# Mutating a nanobody against tyrosine recombinase THA_404

The target was the Tyr recombinase domain of THA_404 from Thermosipho africanus.

Target sequence: KIPDFLTEDEVSSLIGAFNEENELRQKTAISLLYYAGLRISELCNLRTTDISFIPPFLRVEMGKGRKDRLVPLPDKVIPILKKYIDLENPKIFVFENGKKHVHPSTVFRWLKEGVKRANIKKDVHPHTLRHSYATHLIRKGVNIKVVQELLGHTNLSTTSIYLHVADQEKFDAVK

Starting nanobody, numbered sequentially: DVQLVESGGGLVQPGGSLRLSCAASESIADVNFLAWYRQGPGEQRELVAVIDNDGQTSYADSVKGRFTISRDNAKNMVYLLMSNLRPEDTAVYYCNRAPREPWGQGTQVTVSS

This is the structural model for those sequences.
Amino acid sequence: KIPDFLTEDEVSSLIGAFNEENELRQKTAISLLYYAGLRISELCNLRTTDISFIPPFLRVEMGKGRKDRLVPLPDKVIPILKKYIDLENPKIFVFENGKKHVHPSTVFRWLKEGVKRANIKKDVHPHTLRHSYATHLIRKGVNIKVVQELLGHTNLSTTSIYLHVADQEKFDAVK
Amino acid sequence: DVQLVESGGGLVQPGGSLRLSCAASESIADVNFLAWYRQGPGEQRELVAVIDNDGQTSYADSVKGRFTISRDNAKNMVYLLMSNLRPEDTAVYYCNRAPREPWGQGTQVTVSS
Repeated sequence: KIPDFLTEDEVSSLIGAFNEENELRQKTAISLLYYAGLRISELCNLRTTDISFIPPFLRVEMGKGRKDRLVPLPDKVIPILKKYIDLENPKIFVFENGKKHVHPSTVFRWLKEGVKRANIKKDVHPHTLRHSYATHLIRKGVNIKVVQELLGHTNLSTTSIYLHVADQEKFDAVK
Repeated sequence: DVQLVESGGGLVQPGGSLRLSCAASESIADVNFLAWYRQGPGEQRELVAVIDNDGQTSYADSVKGRFTISRDNAKNMVYLLMSNLRPEDTAVYYCNRAPREPWGQGTQVTVSS
């Protein structure tokens, strides 16, 4: 069974459904799920010390017994992530709930609310945005090995953190 | 957990070479990413080179072909061999586990005619 994917226009509408003035946290979280291809659990566990802006990438801790991966941050997500960090000033986790990270069910609820607001008729699942980004990159001709590394499916290559310049159009294809 | 101490910096003429060393307080065998960063005067800290536990490396464009990162897990050491140095390589150099707090004191590299 082929899982549902969001089109690039649907992703743009979904992210745009969140107001930067009073929903910056939700907008940033959803943007990262897509533009960094994160699992919801990885987003929830993302620490402020895992973010690099020069060059822009995230260090993503994987489960027990698995190696970390480095994921480049496309230009499109950088301004909103910087704005969020500057305004909300998270201490330990990028997305906090009290002294803990935000719960995965809360993030999934944000995703479903955005889909509803954007009038997207598809049934979404926790990995929908991650699958959509991977599919979009493959369609744009990004090397499949690079996509697999971004998703954490194969051994990690450090070359992905510098692809930003060479493949910027492909990573920035979604408007 | 793992503390990393940088050394080997100094004053060098353009075109010269230096080898930076980074000594870890504990085993680095299970640490996947080890990296060198640098911070020039008035600049933000930037990634220069990274190496994973499989020996794969990546370099900033500004240093590619001139710098070589290596690791010796048996000695708990990370190295940065810098050759054909230029004035723009002047910076404090830091060794770290990718973009992770805390940072060490770093080691100053100054390239000046």

All structures and binding changes were predicted by computation, not measured.

Trial 1. Asp52→His, Asp54→Tyr and Ser58→Tyr altered the binder's CDR2. Asp52 had touched target Thr158, Asp54 had formed a salt bridge with target Lys67, and Ser58 had hydrogen-bonded to Thr158 beside target Tyr162. Predicted binding trailed far behind that of the starting design, which remained the incumbent. No reliable pose emerged; lost charge pairing and crowding by rings were both plausible causes.

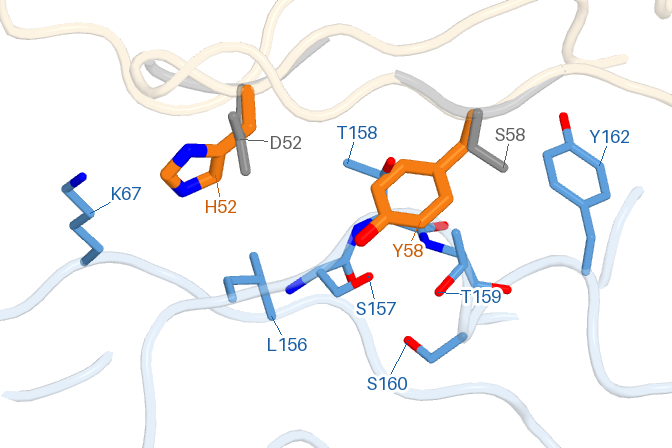
Ser58→Tyr and Asp52→His, overlaid on the earlier pose near target Lys67, Thr158 and Tyr162, with old side chains gray, new ones orange and target residues blue. The close-ups each come from a single predicted structure, whose polar contacts are dashed; the text counts only contacts that most of the models share.

Trial 2. Phe33→Arg replaced a CDR1 ring lying against target Asp68, Arg69, Leu70 and Thr158, while Arg100→Ile removed a CDR3 salt bridge to target Glu61. Engineered into the incumbent, the mutations greatly loosened predicted binding. The pose was uncertain, perhaps because a hydrophobic contact and an ion pair were sacrificed together.

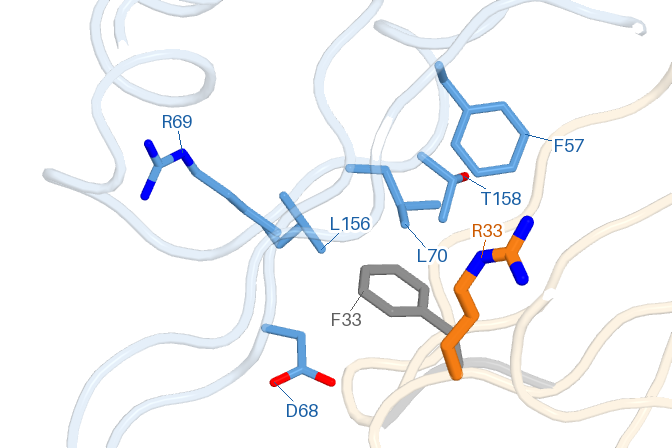
Phe33→Arg, overlaid on the earlier pose near target Asp68, Arg69 and Leu70.

Trial 3. Phe33→Trp enlarged the same ring, alongside Tyr59→Phe and Glu101→Tyr. Binder Tyr59 had grazed target Tyr162, and Glu101 had rested against target Thr49. Set against the incumbent, the variant was a much weaker predicted binder. It could not be placed reliably; tryptophan may have been the wrong shape for the site.

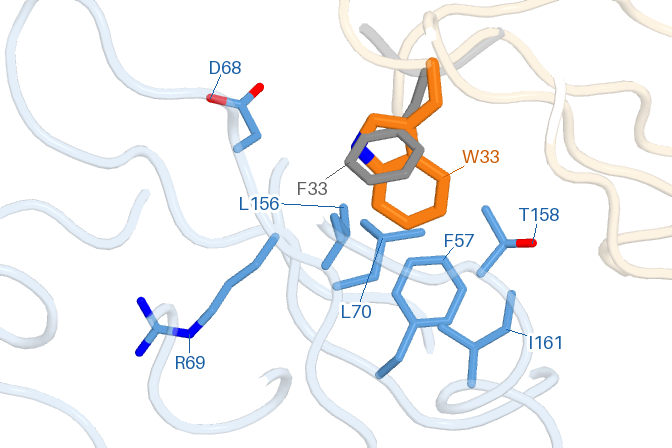
Phe33→Trp, overlaid on the earlier pose near target Arg69, Leu70 and Thr158.

Trial 4. Ser58→Arg and Tyr59→Phe, both next to target Tyr162, accompanied Pro99→Val. In CDR3, Pro99 had nestled against target Asp50, Ile51, Ser52, Phe57 and Arg59. Modelled binding fell far below the incumbent's, with no dependable pose. Arginine may have been too long, or valine a poor substitute for proline's rigid ring.

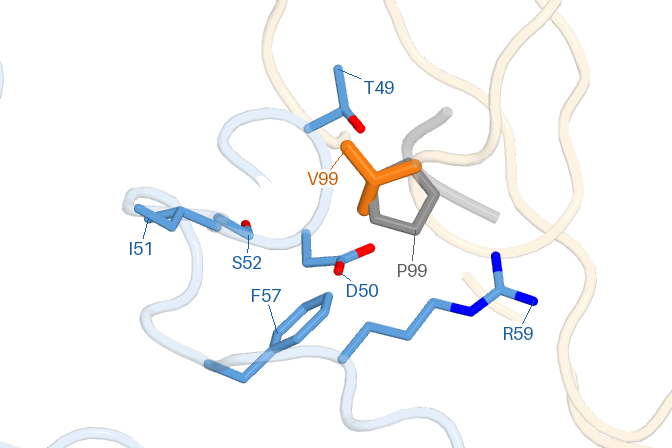
Pro99→Val near target Asp50, Ser52, Phe57 and Arg59.

Trial 5. Tyr59→Thr shortened the binder residue skimming target Tyr162, and Pro99→Thr replaced the ring against target Phe57. Introduced into the incumbent, the pair sharply loosened predicted binding. The arrangement was unresolved, but given Tyr59's marginal contact, losing proline was the likelier cause.

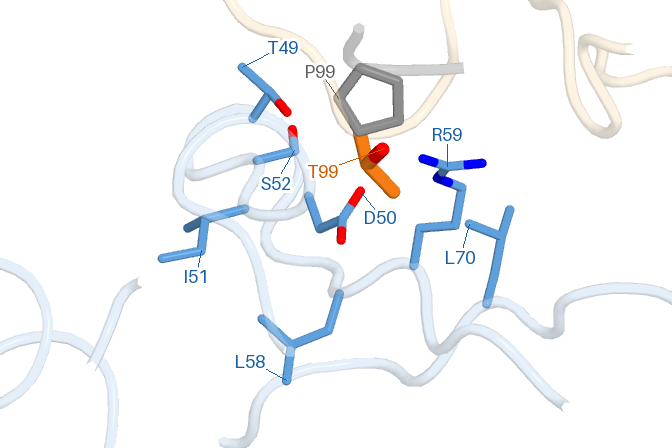
Pro99→Thr near target Asp50, Ile51, Ser52 and Arg59.

Trial 6. Thr57→Ala, Ser58→Ile and Tyr59→Phe changed the binder stretch facing target Thr158 and Tyr162, where Thr57 and Ser58 had made backbone hydrogen bonds to Thr158. Beside the incumbent, this was a far weaker predicted binder. No trustworthy pose resulted; branched isoleucine may have prevented the close approach those bonds required.

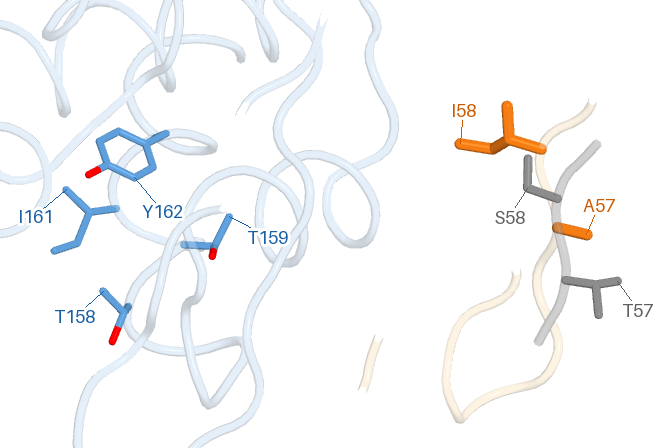
Ser58→Ile and Thr57→Ala near target Thr158 and Tyr162.

Trial 7. Tyr59→Gln and Glu101→Gln put amides where the binder had brushed target Tyr162 and touched target Thr49. Predicted binding resembled that of the incumbent, which was retained. Gln59 still brushed Tyr162, Gln101 made no lasting contact, and binder Arg100 no longer sat close to the like charge of target Arg59. Neither original side chain appeared essential.

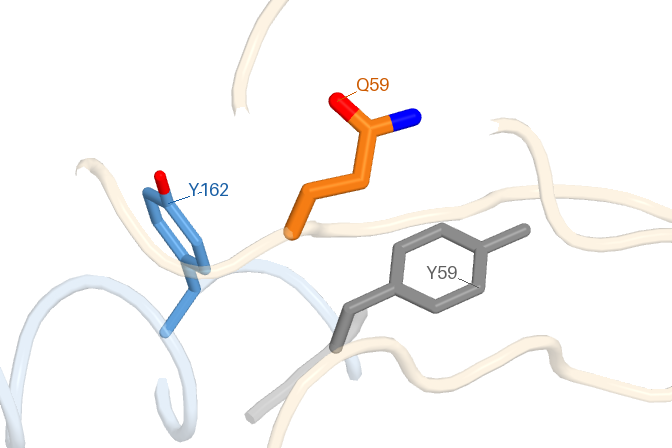
Tyr59→Gln beside target Tyr162.

Trial 8. Phe33→Val shrank the binder side chain against target Leu70, and Gln56→Asn shortened one that only skimmed target Thr158. Built into the incumbent, the mutations severely loosened modelled binding. The pose was indeterminate. Valine, though hydrophobic, probably could not cover the surface that phenylalanine had.

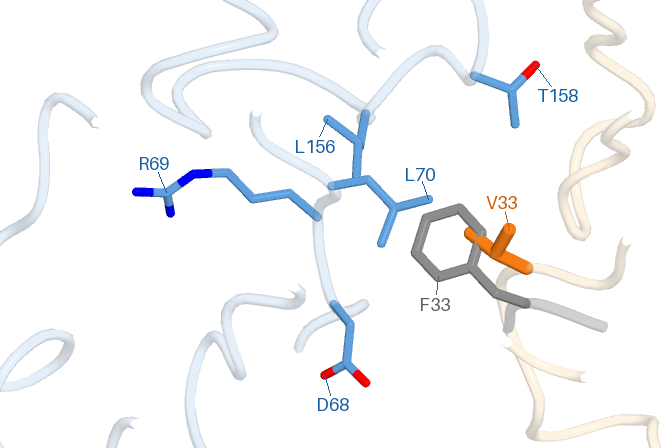
Phe33→Val near target Asp68, Arg69, Leu70 and Thr158.

Trial 9. Ala29→Ser changed a CDR1 residue without lasting target contact, Asp54→Gly removed the partner of target Lys67, and Ser58→Val added a branch beside target Thr158. Compared with the incumbent, the variant was a much weaker predicted binder. It found no settled position, and either CDR2 mutation could have been responsible.

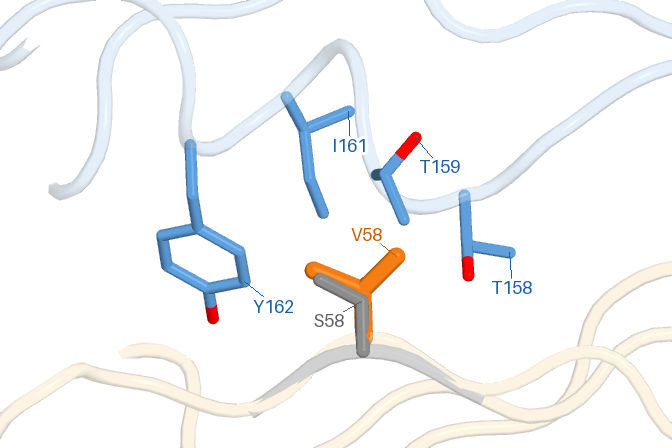
Ser58→Val, overlaid on the earlier pose near target Thr158 and Tyr162.

Trial 10. Ser58→Asp and Tyr59→Leu replaced the binder's hydroxyl bonded to the target Thr158 backbone and its ring near target Tyr162. Predicted binding lagged far behind the incumbent's, without a credible pose. Since position 59 had tolerated glutamine, suspicion fell on aspartate, which is larger than serine and costly to bury.

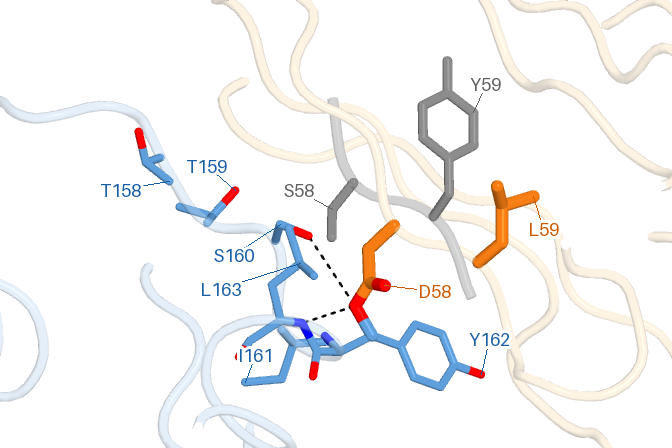
Ser58→Asp and Tyr59→Leu near target Thr158 and Tyr162.

Trial 11. Asp54→Gly, Thr57→Ser and Pro99→Ala trimmed binder residues that had engaged target Lys67, Thr158 and the patch around Phe57, respectively. Engineered into the incumbent, they greatly loosened predicted binding. Placement was unreliable, plausibly because the salt bridge and the proline ring disappeared together.

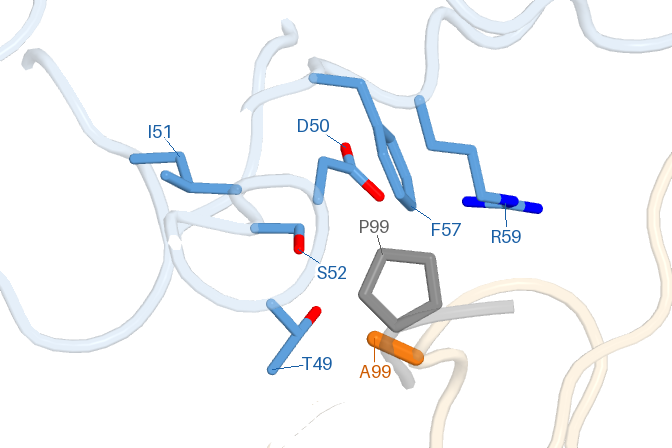
Pro99→Ala near target Asp50, Ser52, Phe57 and Arg59.

Trial 12. Tyr59→Phe and Ala98→Pro altered binder residues in faint contact with target Tyr162 and Arg59, respectively. The variant was a stronger predicted binder than the incumbent and replaced it. Phe59 still grazed Tyr162, while Pro98 now lay against target Phe57. Consecutive prolines may have stiffened CDR3 favorably, although the mutations were not separated. The gain came despite binder Glu46 losing contact with target Ile54, binder Leu47 losing its backbone hydrogen bond to Ile54, and binder Arg100 losing its salt bridge to target Glu61.

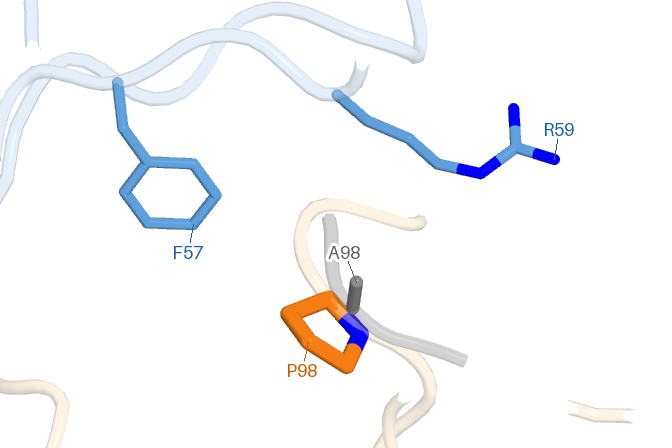
Ala98→Pro beside target Phe57 and Arg59.

Trial 13. Phe33→Tyr added a hydroxyl to the ring against target Leu70. It came with Asn53→Lys and Gln56→Val, at binder positions that had skimmed target Lys67 and Leu156 to Thr158, respectively. Modelled binding trailed the new incumbent's by a wide margin, and the pose was doubtful. The hydroxyl may not have fitted, or the lysine may have repelled Lys67.

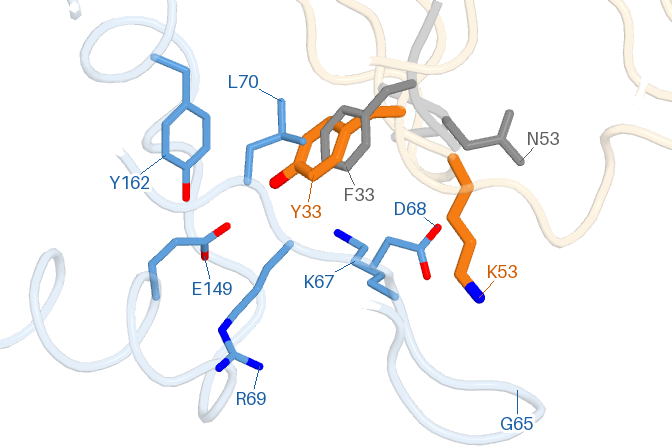
Phe33→Tyr and Asn53→Lys near target Lys67, Asp68 and Leu70.

Trial 14. Asn32→Asp, Asn53→Ser and Glu101→Pro were combined. Binder Asn32 had touched target Lys67 and hydrogen-bonded to target Asp68, Asn53 had grazed Lys67, and Glu101 by now lacked steady contact. Added to the incumbent, the mutations tightened predicted binding and were carried forward. Asp32 kept the Lys67 contact and the bond to Asp68's backbone, though it now sat near that residue's like charge; Ser53 remained marginal. Pro101 met target Thr49, binder Pro98 gained a backbone hydrogen bond to target Arg59, and binder Arg100 lay against Arg59 and paired with target Asp50. A better-seated CDR3 may explain the gain.

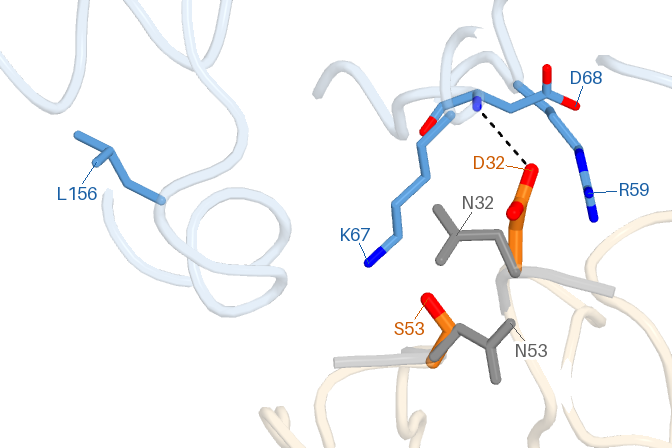
Asn32→Asp and Asn53→Ser near target Lys67 and Asp68.

Trial 15. Ser53→Gly removed a binder side chain just reaching target Lys67, and Ser58→Ala removed the hydroxyl bonded to the target Thr158 backbone. The variant was a roughly equivalent predicted binder, so the incumbent stayed. Gly53 had no steady contact, while Ala58 lost the bond but still fitted against target Thr158 and Tyr162. Small size apparently mattered more than hydrogen bonding at position 58.

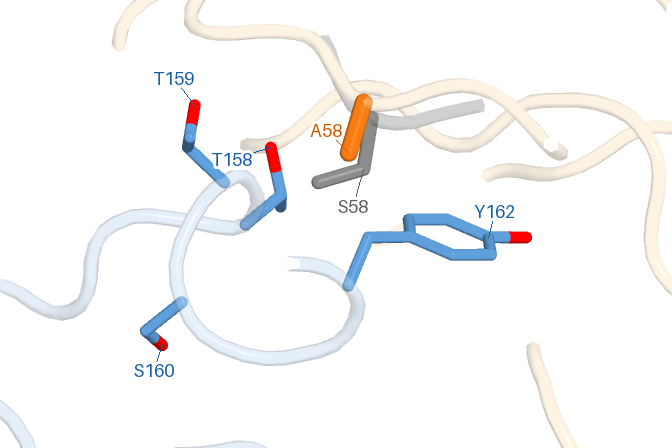
Ser58→Ala near target Thr158 and Tyr162.

Trial 16. Thr57→Val changed a binder residue now only brushing target Thr158 and Thr159, and Arg97→Gln neutralized a CDR3 charge near target Arg59. Predicted binding surpassed that of the incumbent, and both mutations were kept. Val57 made a backbone hydrogen bond to Thr158, and Gln97 lightly touched Arg59. Relieved repulsion and valine's preference for an extended backbone could each have helped.

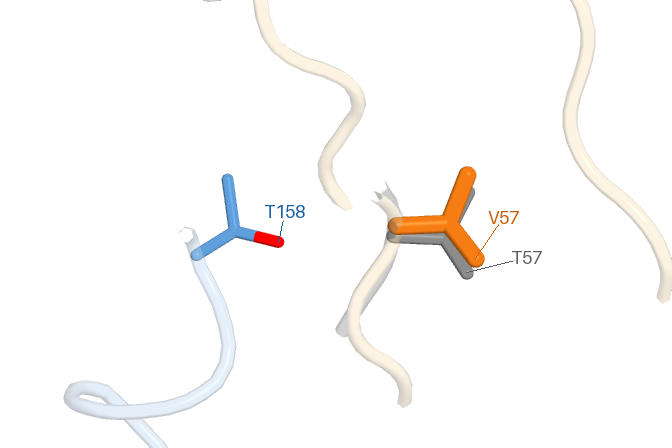
Thr57→Val beside target Thr158.

Trial 17. Pro99→Val and Arg100→Asn replaced the binder's ring against target Phe57 and Arg59 and its cation, now bridging target Asp50, Glu61 and Asp68. Placed in the incumbent, the mutations greatly loosened predicted binding. No convincing pose remained, probably because CDR3 lost both shape and charge complementarity.

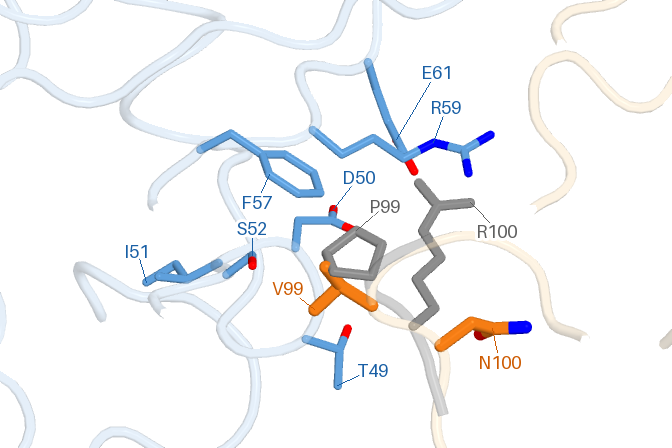
Pro99→Val and Arg100→Asn, overlaid on the earlier pose near target Asp50, Phe57, Arg59 and Glu61.

Trial 18. Ser53→Asn and Pro101→Gln changed binder residues grazing target Lys67 and resting against target Thr49. Set against the incumbent, the variant was a far weaker predicted binder, with an uncertain pose. Asn53 and Gln101 had coexisted harmlessly in trial 7, so their effect seemed to depend on context; the contacts did not explain it.

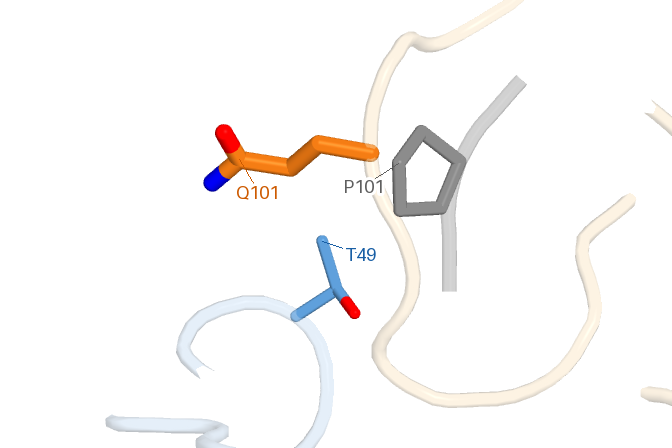
Pro101→Gln beside target Thr49.

The best design was that of trial 16, carrying Asn32→Asp, Asn53→Ser, Thr57→Val, Tyr59→Phe, Arg97→Gln, Ala98→Pro and Glu101→Pro. Its predicted binding far exceeded the starting design's, although the modelled interface was only moderately certain.

Final sequence: DVQLVESGGGLVQPGGSLRLSCAASESIADVDFLAWYRQGPGEQRELVAVIDSDGQVSFADSVKGRFTISRDNAKNMVYLLMSNLRPEDTAVYYCNQPPRPPWGQGTQVTVSS

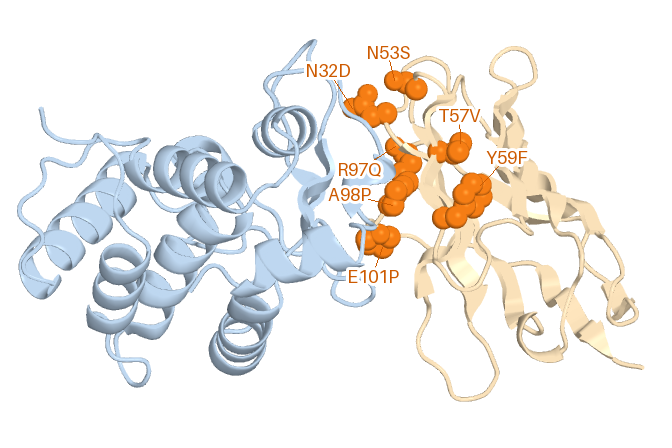
The final complex, with the target pale blue, the binder pale orange and side chains differing from the start as orange spheres.

Because mutations always came in groups, preferences at single positions remained inferences. In CDR3, the predictions favored Pro99 against target Phe57 and Arg59, Arg100 among target Asp50, Glu61 and Asp68, prolines at 98 and 101, and a neutral residue at 97. Elsewhere they favored binder Phe33 against target Leu70, Asp54 paired with target Lys67, and Val57 followed by a small serine or alanine at 58, close to target Thr158. Framework Gln44, Leu47 and Ala60, never varied, added contacts around target Ile54, Pro55 and Tyr162, while binder position 59 was comparatively permissive. The predictions argued against enlarging binder residue 58 or replacing Phe33, Asp54, Pro99 or Arg100, as every variant that did so fared far worse.